Replacements in a nanobody directed at an EthD domain-containing protein

A phenylalanine on a helix, beside a loop bearing leucine and methionine side chains, distinguishes this site on an EthD domain-containing protein from Microbacteriaceae. All structures and binding outcomes described here came from computational prediction, not measurement.

Target sequence: MSAETPSDTHTKDAKMTDAVTPDLQAESALAIRESLITLVNSVDGRDDEFRTWYWGTHVQEVLALPGFIGARTLRLSEEPGGAAPFRYATIYEVEGSASDARNRMFSSGLSTSDAMDLSAMIVAPFTPSAV

Starting nanobody sequence: QVQLVESGGSLVQPGGSLRLSCAASGRSILTLTVGWFRQAPGKEREFVAAIFANLGITNYADSAKGRFTLSRDNTKNTVYLQMNSLKPDDTAVYYCAAKRSFYASARASEYDYWGQGTQVTVSS

Backbone model:
Amino acid sequence: MSAETPSDTHTKDAKMTDAVTPDLQAESALAIRESLITLVNSVDGRDDEFRTWYWGTHVQEVLALPGFIGARTLRLSEEPGGAAPFRYATIYEVEGSASDARNRMFSSGLSTSDAMDLSAMIVAPFTPSAV
Amino acid sequence: QVQLVESGGSLVQPGGSLRLSCAASGRSILTLTVGWFRQAPGKEREFVAAIFANLGITNYADSAKGRFTLSRDNTKNTVYLQMNSLKPDDTAVYYCAAKRSFYASARASEYDYWGQGTQVTVSS
Repeated sequence: MSAETPSDTHTKDAKMTDAVTPDLQAESALAIRESLITLVNSVDGRDDEFRTWYWGTHVQEVLALPGFIGARTLRLSEEPGGAAPFRYATIYEVEGSASDARNRMFSSGLSTSDAMDLSAMIVAPFTPSAV
Repeated sequence: QVQLVESGGSLVQPGGSLRLSCAASGRSILTLTVGWFRQAPGKEREFVAAIFANLGITNYADSAKGRFTLSRDNTKNTVYLQMNSLKPDDTAVYYCAAKRSFYASARASEYDYWGQGTQVTVSS
């Protein structure tokens, strides 16, 4: 009775089968997508008004613009006892250039709120990293 | 309360250049979107360009793209419109406008503060 050889573990050097194709290709496509990331804050004392508008209206308006394919909305989990400069973040997945998507967002005349702190904003395009 | 004062309007020849200034007071331009609109005699007020000064994000009307450039100087609380390759069709009163929003909107009705205008005339 011959021992099972290592060749039993794989017989082909074939590029691993297409069995990994659907999920890995989807993840690979997402890995090349740019993101538009926002870091923002509310005016002091107006957080409820801000969140109602920002999550209830604004994010949906942005997602309706051409090239915006998804959003992940985030809120700062805990304030560590000092002022946090940005309590809200949104990661938008976009098709094509995130710089162009930012320009479309800022030229579209979407709804606004006086509860948003315009002096504390970052809205920046990001390219996937090769790590 | 925001006050806006335009300057730099002048008579120039076709093909010439001109820089308009919009000096703001009462609020930092970093919290404003500043827009330029123009109105020729007998016509509706028309969007030219807008900038959200904090991030430098701009929106240009098609008639302005490639010829006009927005910039700002935060230490002077001032937005500039550099106009190159001017044509007779650019003749108008140019108005600076501002709003407390980060959108660089083309709709005049969204702007809360307006300057009194500066005349630009492009003619031989």

Numbering is sequential along each chain, rather than by an antibody scheme. Each design was made from the reference, the best nanobody up to that point, which was initially the starting sequence.

(1) L55V and N59Q altered CDR2, where Leu55 lay against target Phe106 and Val123 and Asn59 had no lasting contact. For predicted binding, the pair was detrimental. The variant could not be placed reliably, possibly because the shorter valine spanned this hydrophobic patch poorly.

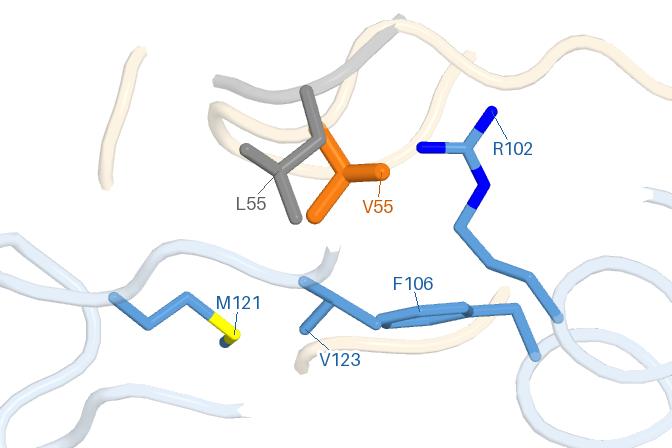
L55V beside target Phe106, Met121 and Val123, with the old side chain gray, the new one orange and target residues blue. Throughout, dashed lines are the polar contacts of just the one model drawn; the discussion ignores those that don't recur across predictions.

(2) L30G and I57P replaced CDR1 Leu30, which grazed target Leu118, and CDR2 Ile57, which rested on target Arg102 and Phe106. The variant was a weaker predicted binder than the reference. Its position was uncertain; glycine loosens a backbone and proline constrains it, so either loop may have changed shape.

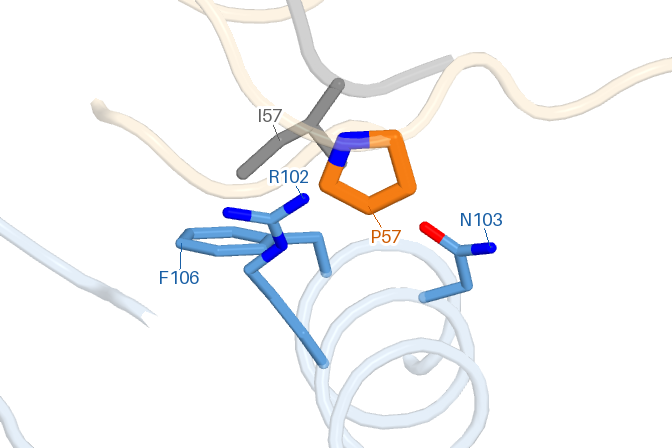
I57P, superposed on the reference pose, near target Arg102, Asn103 and Phe106.

(3) F102V, Y103S and R107K changed CDR3. Phe102 had contacted target Phe106, Met116, Leu118 and Met121; Tyr103 had covered target Phe106, Gly109, Leu110 and Thr112; Arg107 had no regular partner. Modelled affinity was seemingly lower than the reference's. No dependable complex emerged, plausibly because losing both rings removed much nonpolar surface.

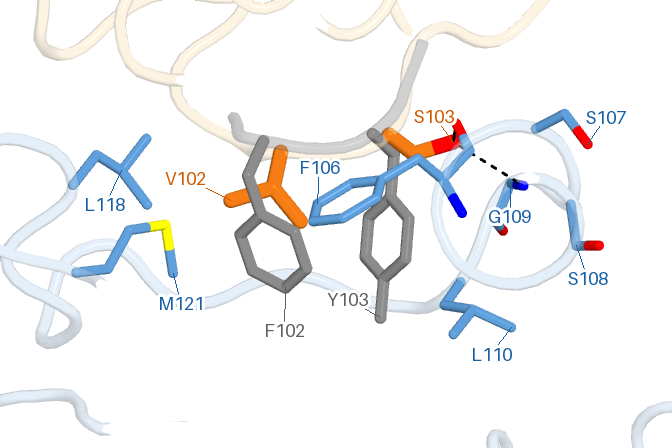
Y103S and F102V near target Phe106, Leu110, Leu118 and Met121.

(4) N54M, L55I and Y103M replaced Asn54, hydrogen-bonded to the backbone of target Leu118, and two residues flanking target Phe106. Benchmarked against the reference, the variant ranked lower for predicted binding. Its placement was unresolved. Methionine offers neither asparagine's amide nor tyrosine's flat face, and either loss could have mattered.

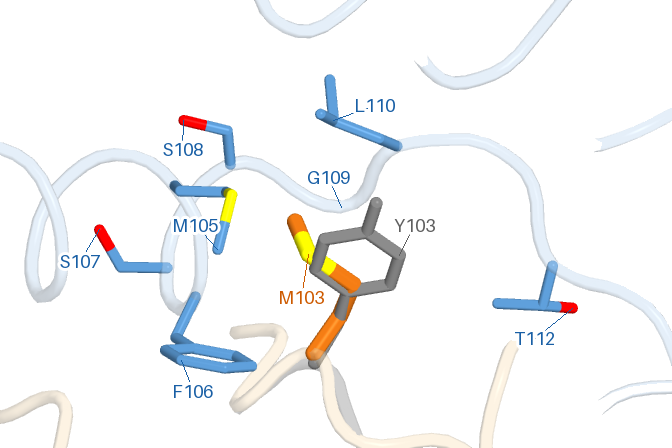
Y103M, superposed on the reference pose, near target Phe106, Leu110 and Thr112.

(5) I57D and S101Q replaced Ile57, against target Arg102 and Phe106, and CDR3 Ser101, which brushed target Thr112 and Leu118. Their computed effect on binding was detrimental. No trustworthy arrangement was found; despite the nearby arginine, a carboxylate probably suited the phenyl ring poorly.

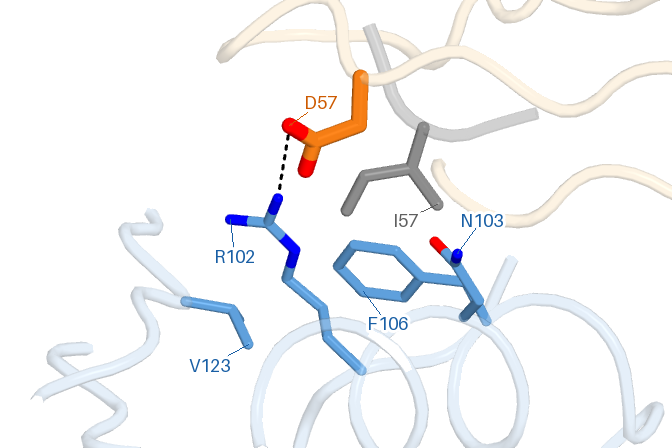
I57D near target Arg102, Phe106 and Val123.

(6) F52Y and S105M changed CDR2 Phe52, which lay on target Met121, and CDR3 Ser105, which had no persistent contact. The variant was predicted to bind more weakly than the reference. It could not be positioned with confidence. Burying a hydroxyl in nonpolar surroundings may have been costly, although S105M could also have contributed.

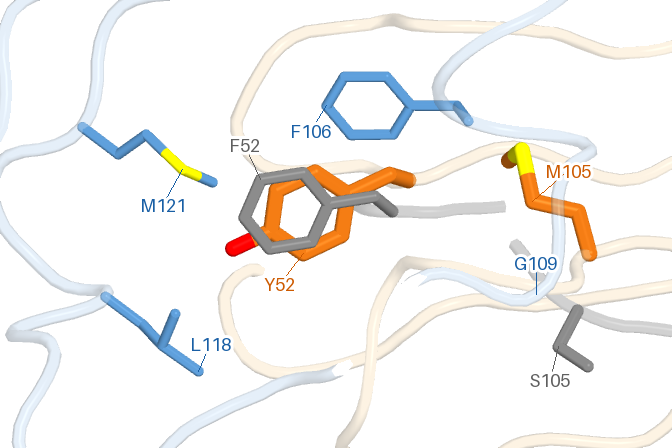
F52Y and S105M near target Phe106, Leu118 and Met121.

(7) N54D, I57L and N59R altered CDR2 at its hydrogen bond to target Leu118, its contact with target Arg102 and Phe106, and a noncontacting position. Predicted affinity appeared lower than the reference's. The binding geometry was uncertain. Aspartate cannot donate a side-chain hydrogen bond as asparagine does, which is one possible explanation.

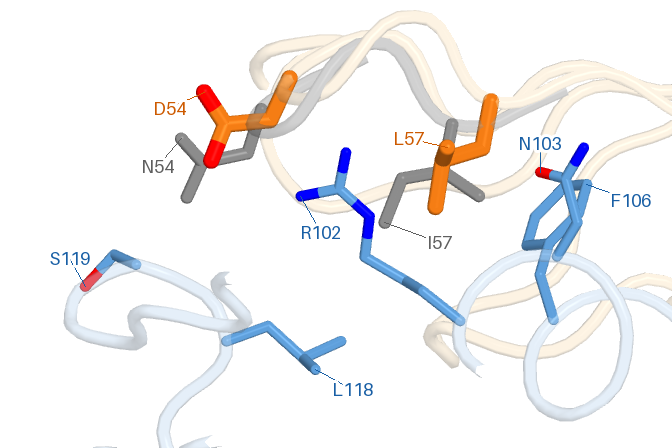
I57L and N54D near target Arg102, Phe106, Leu118 and Ser119.

(8) S101E and Y103V replaced the serine skimming target Thr112 and Leu118 and the tyrosine covering target Phe106 and Leu110. The variant ranked below the reference for computed binding. No reliable complex resulted; valine may have been too small, or glutamate unwelcome beside the target leucine.

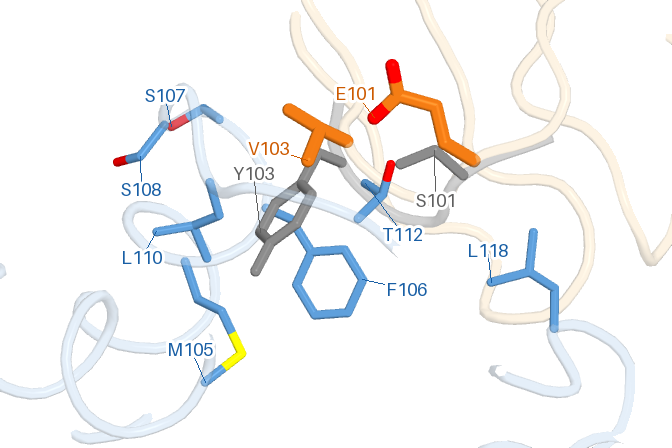
Y103V and S101E near target Phe106, Leu110, Thr112 and Leu118.

(9) L30I and A53V changed Leu30, at the fringe of target Leu118, and CDR2 Ala53, which had no consistent contact. For predicted binding, the pair was beneficial, and both entered the reference. Ile30 grazed target Leu118 and Ser119, while Val53 still lacked a partner. These contacts explained little; the β-branched side chains perhaps steadied their loops.

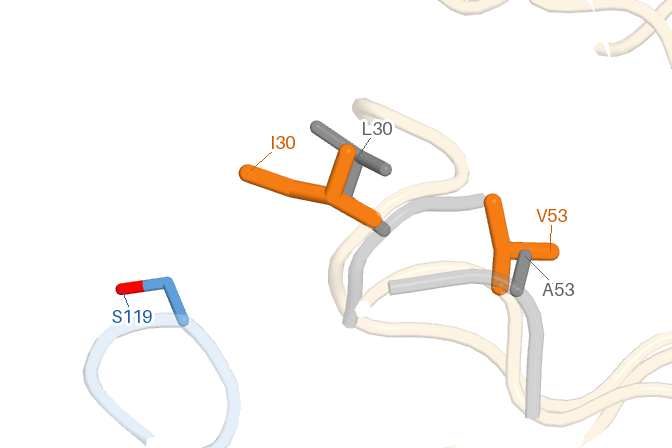
L30I and A53V with target Ser119.

(10) V53G and Y103F replaced the noncontacting Val53 and removed the hydroxyl from the ring over target Phe106, Gly109, Leu110 and Thr112. The variant was a far weaker predicted binder than the reference. Its placement was unreliable. Since the ring remained, glycine's loosening of CDR2 was a plausible, though unisolated, cause.

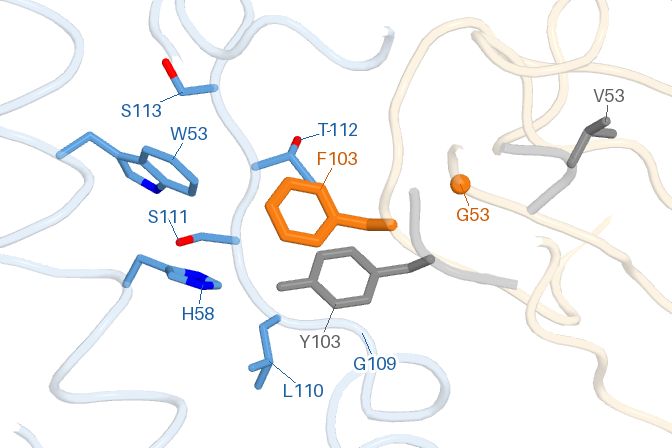
Y103F and V53G, superposed on the reference pose, near target His58, Leu110 and Thr112.

(11) I57V, F102V and Y103G shortened three side chains gathered around target Phe106. Modelled affinity was seemingly far lower than the reference's. No convincing complex formed, presumably because too much hydrophobic packing was withdrawn at once.

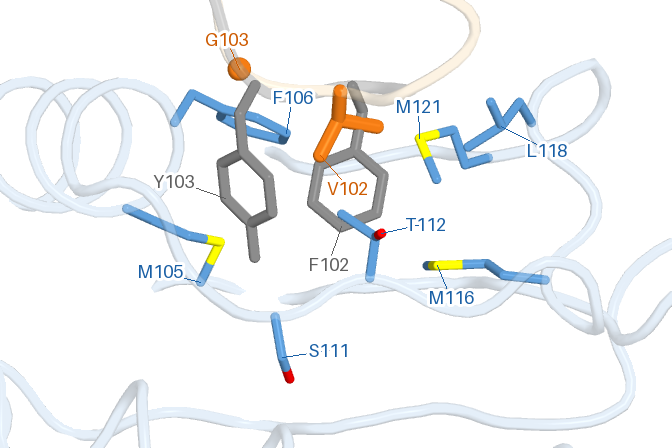
F102V and Y103G near target Phe106, Thr112, Leu118 and Met121.

(12) I30L and L55M replaced Ile30, bordering target Leu118 and Ser119, and Leu55, which now met target Phe106, Met121 and Val123 and hydrogen-bonded through its backbone to target Arg102. The variant ranked lower than the reference for predicted binding. Leu30 kept the light contacts, but Met55 lay along target Met121, Ile122 and Val123. Losing Phe106 and the hydrogen bond probably outweighed the added contact.

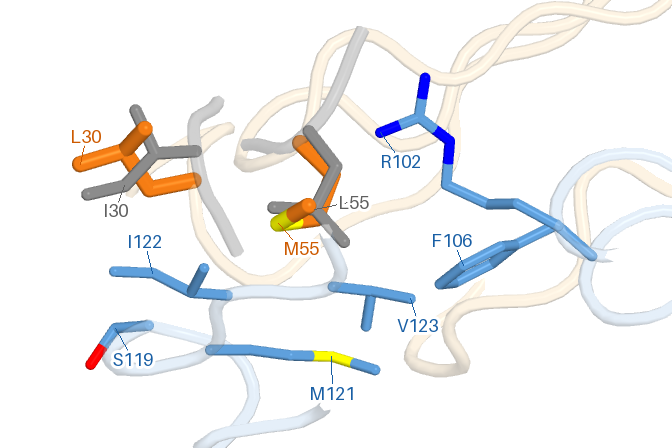
L55M and I30L near target Phe106, Ser119, Met121, Ile122 and Val123.

(13) I30S and L55K replaced the same residues, one peripheral and one seated among target Phe106, Met121 and Val123. The computed effect on binding was strongly detrimental. The variant's position was indeterminate, and lysine's charge was likely a poor match for that nonpolar patch.

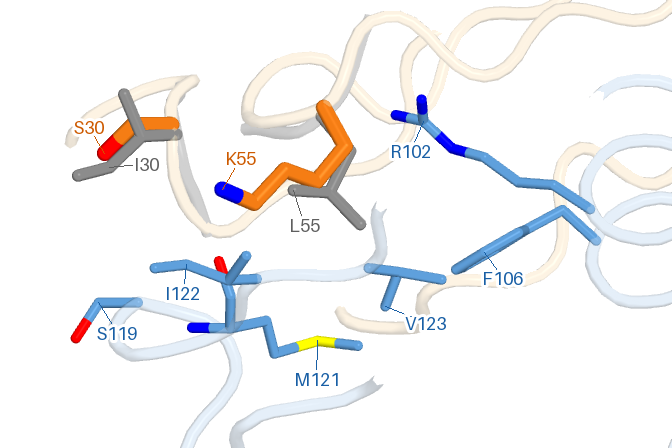
L55K and I30S, superposed on the reference pose, near target Phe106, Ser119, Met121 and Val123.

(14) F102P, Y103F and A104P rebuilt CDR3, where Phe102 reached target Phe106, Met116, Leu118 and Met121, Tyr103 covered target Phe106 through to Thr112, and Ala104 brushed target Phe106. The variant was a far stronger predicted binder and became the reference. Pro102 retained only target Leu118, Phe103 met target Phe106, Leu110 and Thr112, and Pro104 grazed target Phe106. With contacts reduced, the prolines may instead have held the loop in a favorable shape, though no replacement was tested alone.

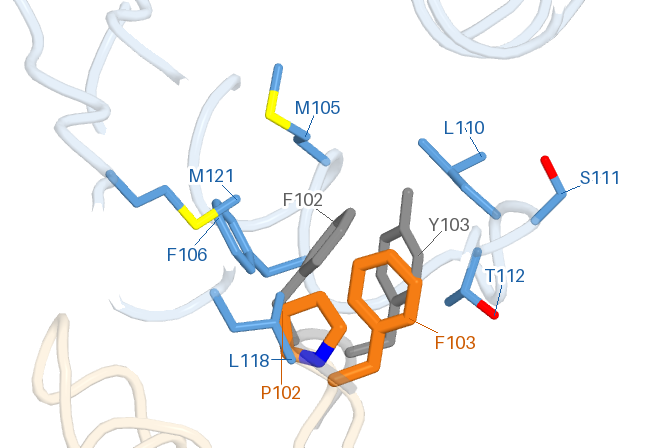
Y103F and F102P near target Phe106, Leu110, Thr112 and Leu118.

(15) K99Y and F103Y changed CDR3 Lys99, which had no stable contact, and Phe103, on target Phe106, Leu110 and Thr112. Predicted affinity appeared higher than the reference's, and both replacements were carried forward. Tyr103 kept those contacts, while Tyr99 gained none. Elsewhere, binder Thr31 reached target Leu118, and binder Arg100 formed a salt bridge with target Asp114, suggesting an indirect benefit from loop adjustment.

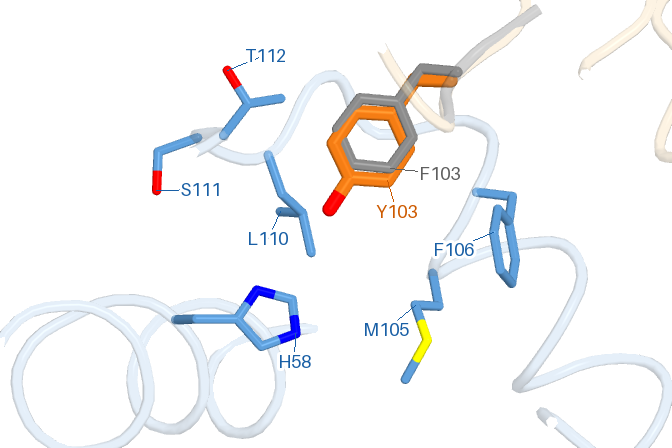
F103Y near target His58, Phe106, Leu110 and Thr112.

(16) I30N and Y103A replaced the isoleucine edging target Leu118 and Ser119 and the tyrosine on target Phe106, Leu110 and Thr112. The variant ranked far below the reference for predicted binding. Asn30 preserved the light contacts, but Ala103 merely grazed target Phe106. Binder Thr31 lost target Leu118, while binder Arg100 gained a hydrogen bond to the backbone of target Asp114. The missing ring was the likeliest cause.

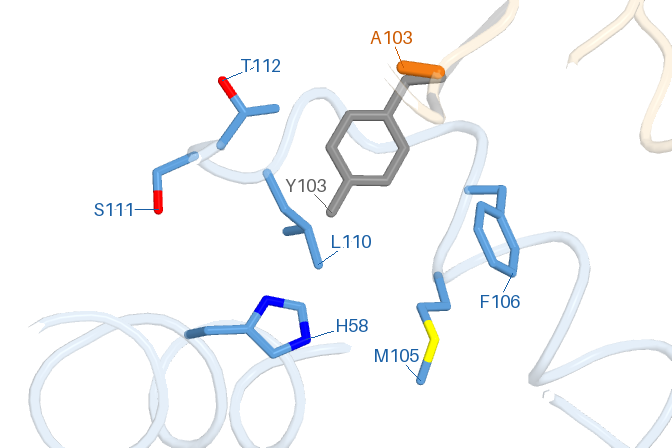
Y103A near target Phe106, Leu110 and Thr112.

(17) I30L, T31W and F52Y replaced the peripheral Ile30, CDR1 Thr31 on target Leu118 and Ser119, and Phe52 on target Leu118 and Met121. For predicted binding, the combination was strongly detrimental. No credible placement emerged; tryptophan may have crowded the target loop, and the tyrosine hydroxyl again faced nonpolar neighbors.

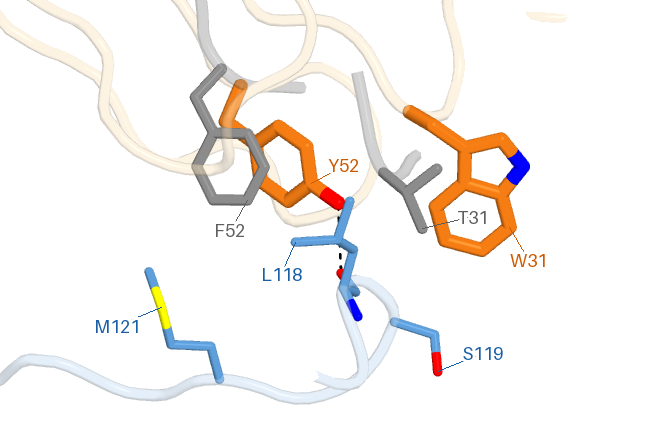
T31W and F52Y near target Leu118, Ser119 and Met121.

Design 15 was the best overall, carrying L30I, A53V, K99Y, F102P and A104P. Its interface was modelled with confidence, and its predicted binding far exceeded that of the start.

Final sequence: QVQLVESGGSLVQPGGSLRLSCAASGRSIITLTVGWFRQAPGKEREFVAAIFVNLGITNYADSAKGRFTLSRDNTKNTVYLQMNSLKPDDTAVYYCAAYRSPYPSARASEYDYWGQGTQVTVSS

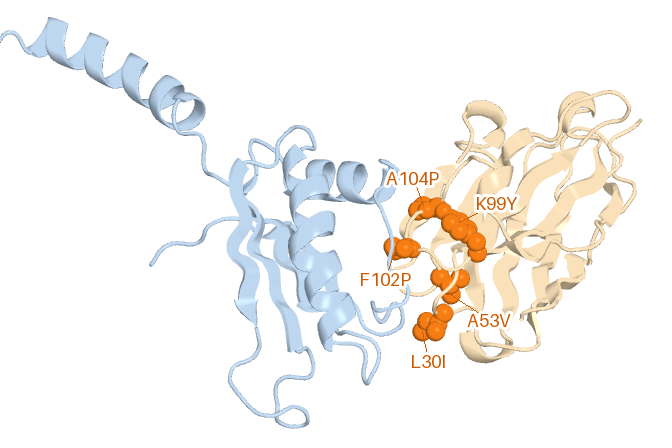
The final complex, with the target pale blue, the binder pale orange and side chains differing from the start as orange spheres.

The predictions favored a hydrophobic enclosure of target Phe106 by binder Leu55, Ile57, Pro102 and an aromatic ring at 103, which also covered target Leu110 and Thr112. Binder Phe52 and a small Thr31 packed around target Leu118, while Phe52 and Leu55 shared target Met121. Polar anchoring came from binder Asn54, bonded to the backbone of target Leu118 and Ser119, and binder Arg100, paired with target Asp114 and bonded to the backbone of target Ser113 and Met116. Prolines at binder positions 102 and 104 and β-branched residues at 30 and 53 accompanied gains, perhaps through loop shape.

Because replacements came in groups, the cautions remain inferences. The predictions disfavored designs with a nonaromatic residue at binder position 103, charge at 55 or 57, any tested departure from Leu55 or Asn54, tyrosine at 52, tryptophan at 31, or glycine introduced into the loops.